Designing a minibinder against a Bacteroidales DNA alkylation repair enzyme

The target, a DNA alkylation repair enzyme from Bacteroidales or one domain of it, has this sequence: MEKVTDFRRLLSESLSRKIIDQIVTSVSRRPQEFIPLIQLTKDSEIKIAWRATWACEKLCKMYPEWFVPYYEQLIQELPDSPHDGIKRLRLSILYQLPVTGDFPVTLFDYCINHMLSPGESIAVQALCMKLAYKLCMQEQELLRELKVYLENAEPEYYSVGVRCTRKNILKRINSLHKKEK

The starting minibinder has this one: MSEEYEKLKREYKRIKKELKEVMDNGGDEEEIYRLKEELNIVMIKLIRYELFGEGDFEKYIKRRRR

Here is the predicted structure of the unmutated complex.
Amino acid sequence: MEKVTDFRRLLSESLSRKIIDQIVTSVSRRPQEFIPLIQLTKDSEIKIAWRATWACEKLCKMYPEWFVPYYEQLIQELPDSPHDGIKRLRLSILYQLPVTGDFPVTLFDYCINHMLSPGESIAVQALCMKLAYKLCMQEQELLRELKVYLENAEPEYYSVGVRCTRKNILKRINSLHKKEK
Amino acid sequence: MSEEYEKLKREYKRIKKELKEVMDNGGDEEEIYRLKEELNIVMIKLIRYELFGEGDFEKYIKRRRR
């Protein structure tokens, strides 16, 4: 009988940073273990799902090609994220991935709706803005649309972190428009 | 311009005015959150109307697909 690493058991332990690094190392050595791990990102127990998603986010930095087949699934799962930490990690994974195939309209729309939503954490708002900008880099019409949303946001309504991200992205968009001329 | 667009414009102005009043008077943080969320929703719909002539999310999505 082939030995199978019990990631679910490991992820329920209290020392999560060390455990996450151990899991990342294990899966890096045995790539077939990636499938059981990514399935745990949807575990019914939030602690396990959160920590599995954290391990996957670290793996995505090393092996983004492993996550490309999951791009559409991650987009569809994003609105149903049960926890701010899981949502943030899913956005981070999506941010690291190349756009493959058609423009991901659903993801772009999600980012537009959530980047200035006060119901989202500062980190989620900032990630949505950055991801929207990354997606817009392909098309000048998309950059123009993003610019209009950001310019219509009154800075005084938003946190310092959100205002800083907005300012930086507007500066980048405006710099691109000057170079185009 | 549709009646829906003009209604959204009026709502945007009303929400901005109410938000400013609540913030200036040291108002309830929960009410400020609710007003900011409403403002975000209305702002996105207005901008879609202004850019694409369409505020309907499903039609916007179809327009974006090629």

The site on the target runs from a loop bearing Pro118 and another bearing Tyr157, across helices carrying Ile112, Val148 and Tyr149, to Val105 and Leu142. Acidic residues such as Asp109 and Glu145 lie among these. The binder has three helices and 66 residues, so every residue numbered above 100 below belongs to the target.

All structures and binding changes here are computed predictions, not measurements. Each mutant is built on, and compared with, the best design so far, called the working design.

1. What happens with L19F and M43W? The binder's Leu19 rests against the target's Tyr157, and Met43 against Asn152. Predicted binding is much weaker, and the starting design stays. The model finds no reliable placement for this mutant, so its contacts are unknown. Two bulkier side chains may crowd the interface, though either could be responsible.

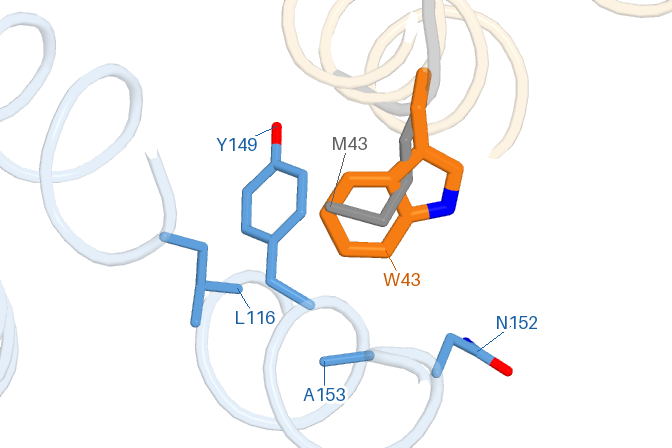
M43W near the target's Leu116, Tyr149 and Asn152, with the old side chain gray, the new one orange and target residues blue. Throughout, dashed lines are the polar contacts of just the one model drawn; a bond that most other predictions lack is treated as absent in the text.

2. How do M23I and I47V fare? Met23 in the first helix touches Tyr157, while Ile47 in the second meets Val148, Tyr149 and Asn152. This mutant is predicted to bind worse and is set aside. Ile23 keeps Tyr157, Val47 gives up Asn152, and Met43 gains Tyr149. These modest shifts do not reveal which mutation costs more.

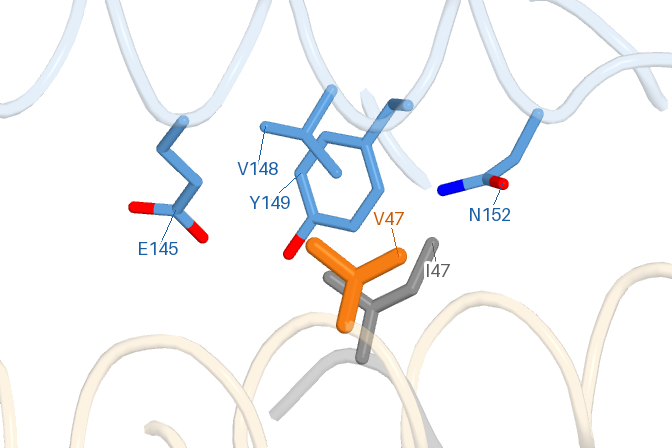
I47V beside the target's Val148, Tyr149 and Asn152.

3. What if I47V comes with R65F and R66G? Ile47 has the same neighbors as before, Arg65 grazes Val105 and Thr106, and Arg66 forms a salt bridge with Glu139. Predicted binding is stronger, making this the working design. Phe65 settles against Phe103, Glu139 and Leu142, while Gly66 makes no lasting contact. Since Val47 behaves as in the previous mutant, the gain probably comes from the tail, where a ring now covers hydrophobic surface.

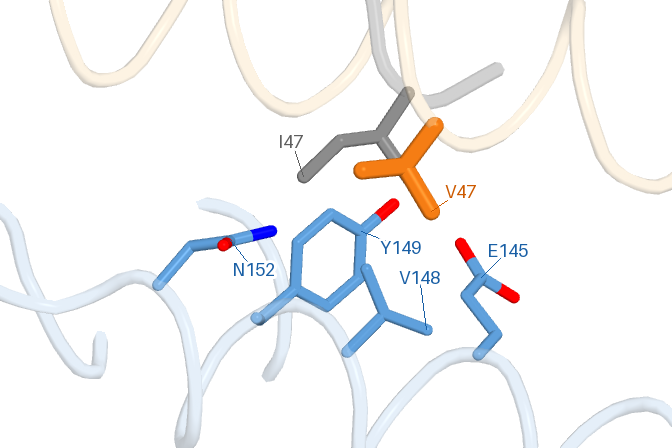
I47V with the target's Glu145, Val148, Tyr149 and Asn152.

4. What do E37Q, R48Y and I61V do together? Glu37 lies against Pro118, Arg48 forms salt bridges with Asp109 and Glu145, and Ile61 touches Val105. The set is predicted to be strongly deleterious and is dropped. No trustworthy complex emerges to inspect. Removing a positive charge between two target carboxylates is a plausible cause, but it is not tested alone.

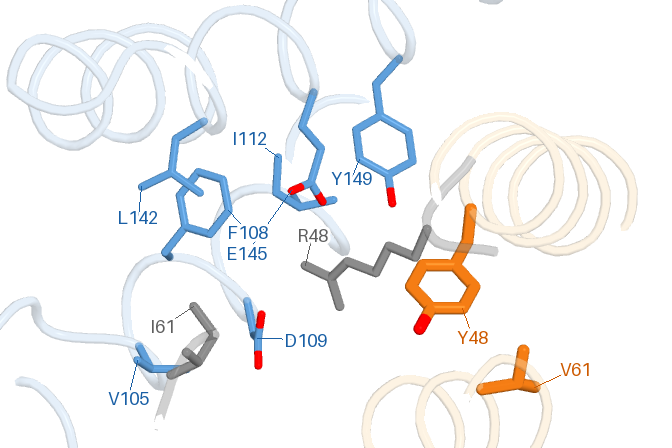
R48Y and I61V near the target's Val105, Asp109 and Glu145.

5. Where do E37A, L51V and F65K lead? Glu37 touches Pro118, Leu51 leans on Arg144 and Glu145, and Phe65 covers Phe103, Glu139 and Leu142. They lead to weaker predicted binding, so the working design stands. Ala37 hardly reaches Pro118, Val51 loses Arg144, and Lys65 only brushes Asp102 and Val105. All three sites lose packing, and a charged lysine seems a poor substitute for a ring on a hydrophobic patch.

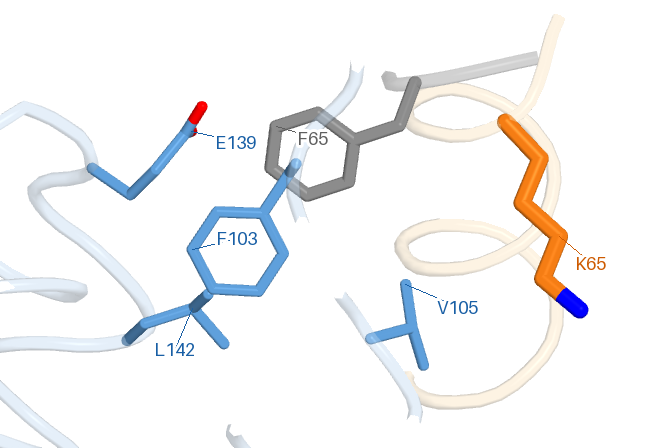
F65K near the target's Phe103, Val105, Glu139 and Leu142.

6. How about K36L, I44V and I61L? Lys36 lies against Pro118 and Tyr157 and hydrogen bonds to the latter's backbone. Ile44 meets Ile112, Asn113 and Tyr149, and Ile61 meets Val105. The mutant is predicted to bind worse and is not kept. Leu36 preserves the packing but cannot make the hydrogen bond, Val44 retains only Tyr149, and Leu61 still touches Val105. The losses at 36 and 44 look the likelier causes.

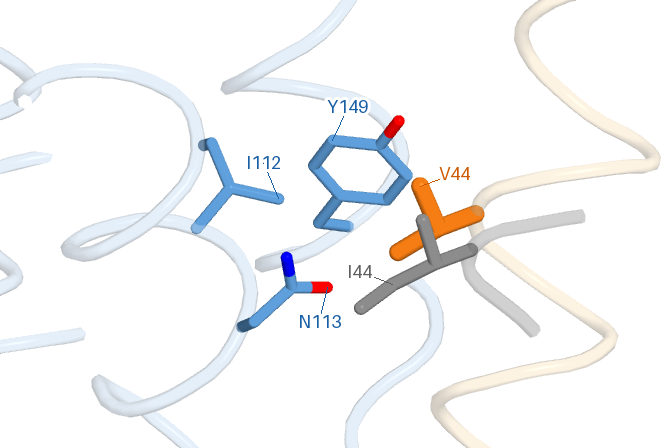
I44V beside the target's Ile112, Asn113 and Tyr149.

7. What follows from L39Y, R48L and F57Q? Leu39 rests on Tyr157, Arg48 pairs with Asp109 and Glu145, and Phe57 skims Leu142 and Glu145. Predicted binding is far weaker, and the working design is unchanged. Tyr39 adds a hydrogen bond to the Asn152 backbone, but Leu48 loses both salt bridges and Gln57 finds no stable partner. Both mutants lacking Arg48 fare badly, suggesting that this acidic region favors a positive charge there.

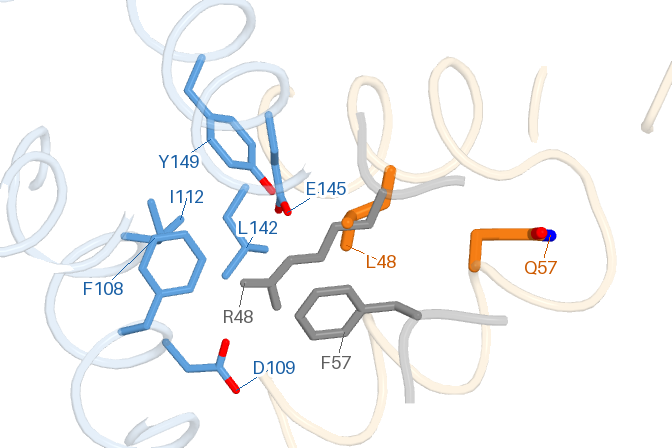
R48L and F57Q near the target's Phe108, Asp109, Glu145 and Tyr149.

8. What is the effect of N40V and F65Y? Asn40 hydrogen bonds to the Asn113 backbone, and Phe65 sits on Phe103, Glu139 and Leu142. The pair is predicted to be neutral and is not adopted. Val40 trades the hydrogen bond for packing against Leu116 and Tyr158, while Tyr65 keeps Phe103 and meets Val105. Gains and losses may balance, and another aromatic ring appears acceptable at 65.

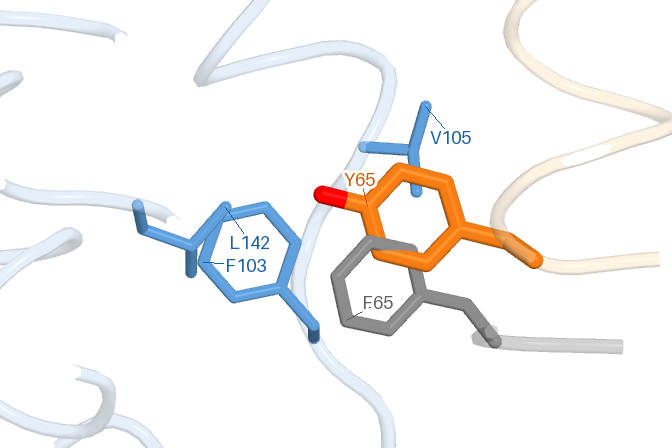
F65Y near the target's Phe103, Val105 and Leu142, with the old binder laid onto the new pose.

9. And E37D with L51A? Glu37 contacts Pro118, and Leu51 contacts Arg144 and Glu145. This mutant is predicted to bind much worse and is discarded. Asp37 still reaches Pro118, whereas Ala51 comes away from the target. As with valine, shortening residue 51 probably sacrifices useful packing against the stems of those charged side chains, although residue 37 changes in both mutants too.

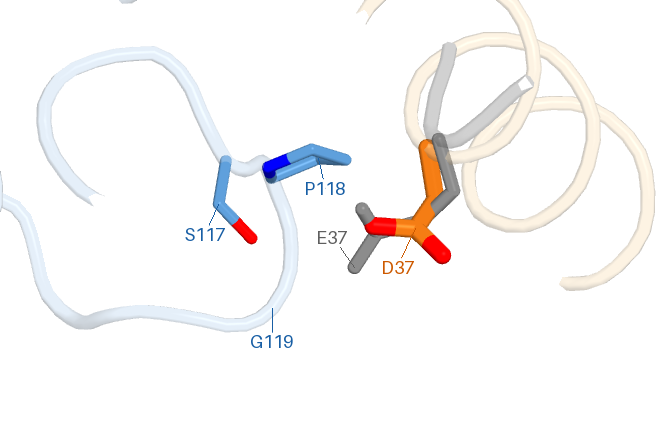
E37D beside the target's Ser117, Pro118 and Gly119.

10. How does the design respond to K16H and Y60G? Lys16 forms a salt bridge with Glu154, and Tyr60 lies against Glu141 and Leu142. Predicted binding becomes much weaker, so neither is kept. His16 exchanges the salt bridge for packing and a hydrogen bond with Tyr157, while Gly60 loses its hold on the target. Glycine removes a whole ring and tends to destabilize helices, making it the likelier culprit.

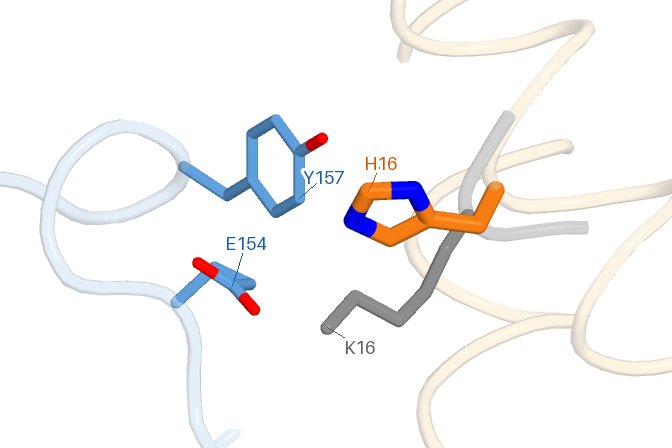
K16H with the target's Glu154 and Tyr157.

11. What comes of K36G and E37K? Both original residues touch Pro118, and Lys36 also packs against Tyr157 and bonds to its backbone. The combination is predicted to be deleterious and is left behind. Gly36 and Lys37 make only glancing contacts around Ser117, and the binder's Leu19 and Leu39 both lose Tyr157. Lys36 may help seat this end of the binder between the two target loops.

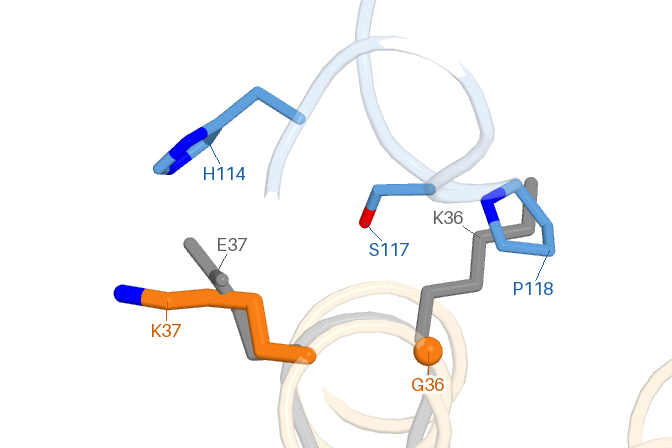
K36G and E37K near the target's His114, Ser117 and Pro118, with the old binder laid onto the new pose.

12. What do F52Y and E58V bring? Phe52 touches Glu141, and Glu58 has no consistent partner on the target. The mutant is predicted to bind better and becomes the working design. Tyr52 keeps Glu141 and adds packing and a hydrogen bond with Glu145, while Val58 meets Val105 and Asp109. A hydroxyl suits the carboxylate, and valine removes a negative charge near Asp109, so either mutation or both may help.

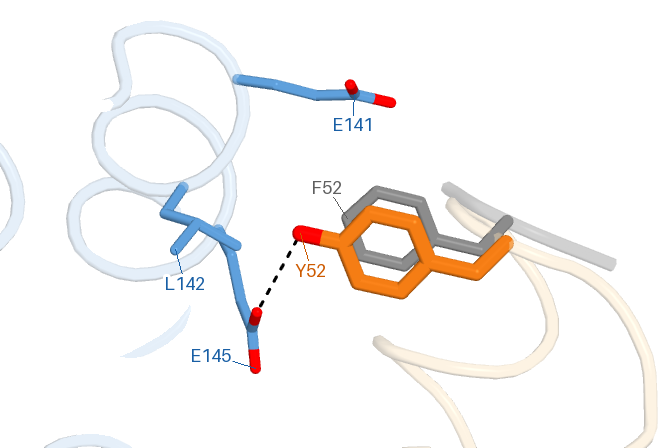
F52Y beside the target's Glu141, Leu142 and Glu145.

13. How do L51F, F57H and R64K play out? Leu51 rests on Arg144 and Glu145, Phe57 now touches Phe108, and Arg64 pairs with Glu141. Together they are predicted to be beneficial, and all three carry forward. Phe51 extends its reach to Val148, His57 hydrogen bonds to Asp109, and Lys64 preserves the salt bridge. Added bulk helping at 51 would fit the earlier results with smaller residues, but the credit cannot be divided.

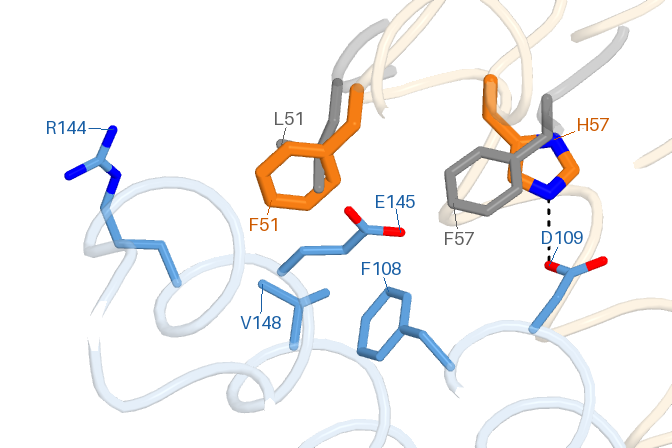
L51F and F57H near the target's Phe108, Asp109, Arg144, Glu145 and Val148.

14. What about K13R, M23V and G55E? Of the three original residues, only Met23 steadily contacts the target, at Tyr157. Predicted binding is about the same, and the working design stays. Arg13 and Glu55 remain unengaged, and Val23 just grazes Tyr157. Close packing from residue 23 thus seems dispensable here, which leaves the second mutant's decline without a clear explanation.

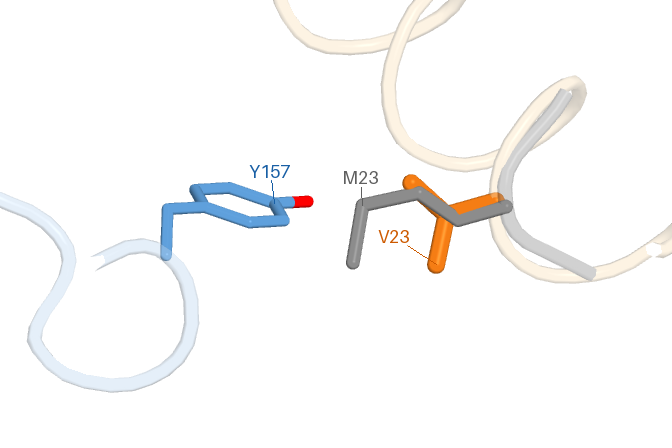
M23V beside the target's Tyr157.

15. What results from Y12L and K16L? Tyr12 lightly touches Asn152, and Lys16 packs against Glu154 and forms a salt bridge with it. The mutant is predicted to bind about equally well and is not taken up. Leu12 makes no lasting contact, and Leu16 turns to Tyr157. The salt bridge appears replaceable, which strengthens the suspicion that Y60G drove the loss in the tenth mutant.

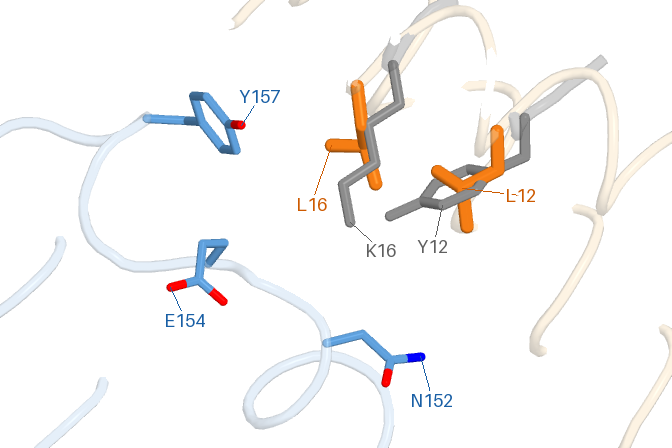
K16L and Y12L near the target's Asn152, Glu154 and Tyr157.

16. How do I44V, Y52N and I61F fare? Ile44 meets Ile112, Asn113 and Tyr149, and Tyr52 hydrogen bonds to Glu145. Ile61 now nestles among Phe103, Val105, Phe108 and Leu142. The trio is predicted to be strongly deleterious and is dropped. Val44 loses Asn113, Asn52 scarcely reaches Glu145, and Phe61 loses Phe108. Each fit appears looser, so no single mutation can be blamed.

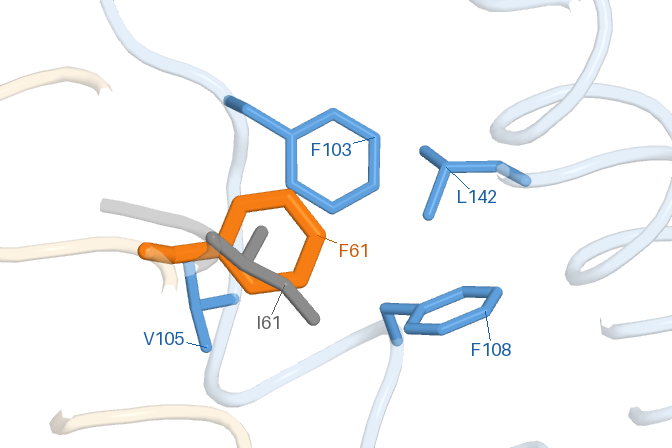
I61F among the target's Phe103, Val105, Phe108 and Leu142.

17. What happens with K7Q, E30K and I61L? Lys7 and Glu30 have no steady contact with the target, while Ile61 sits among those same hydrophobic residues. Predicted binding is essentially unchanged, so the working design remains. Gln7 and Lys30 stay unengaged, Leu61 keeps Val105 and Phe108, and Phe65 gains a backbone hydrogen bond with Phe103. Leucine seems tolerated at 61, again pointing to K36L or I44V in the sixth mutant.

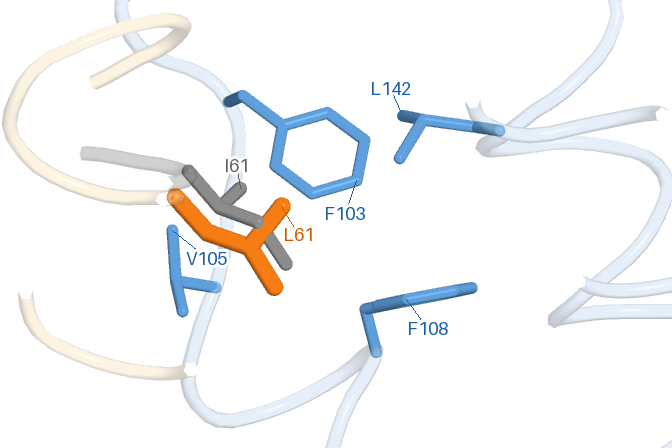
I61L among the target's Phe103, Val105, Phe108 and Leu142.

The best design is the thirteenth mutant, which carries I47V, L51F, F52Y, F57H, E58V, R64K, R65F and R66G. It is predicted to bind far better than the starting design, with a confidently modelled interface.

Its sequence is: MSEEYEKLKREYKRIKKELKEVMDNGGDEEEIYRLKEELNIVMIKLVRYEFYGEGDHVKYIKRKFG

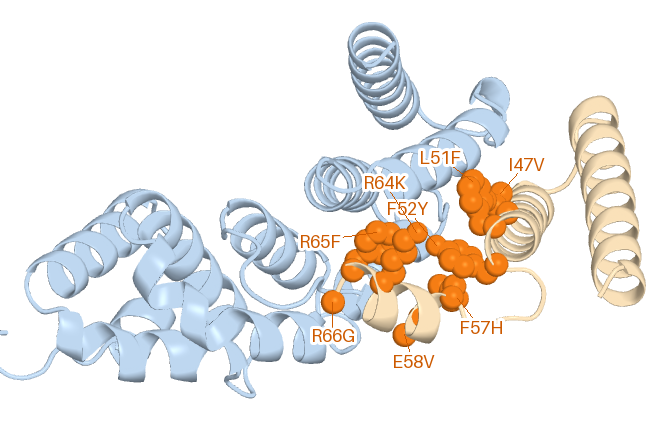
The whole final complex, with the target pale blue, the binder pale orange and side chains that differ from the start as orange spheres.

What does this target want from a binder? Because mutations always come in groups, the preferences at single positions are inferences. The predictions favor hydrophobic cover for the patch around the target's Phe103, Val105, Phe108 and Leu142, with an aromatic ring at binder position 65, isoleucine or leucine at 61, and valine at 58. Along the second helix they favor isoleucine at 44 against Ile112 and Tyr149, and a large hydrophobic residue at 51 over Arg144, Glu145 and Val148.

The target's acidic residues are best met, in these models, by positive charges and hydrogen bond donors: Arg48 and His57 for Asp109, Tyr52 for Glu145, and Tyr60 and Lys64 for Glu141. At the other end, the predictions favor keeping Lys36 against Tyr157 and Glu37 by Ser117 and Pro118, while positions 12, 16 and 40 look more forgiving. They argue against removing the charge at 48, shrinking 44, 51 or 52, placing glycine at 36 or 60, and enlarging 19 and 43 together.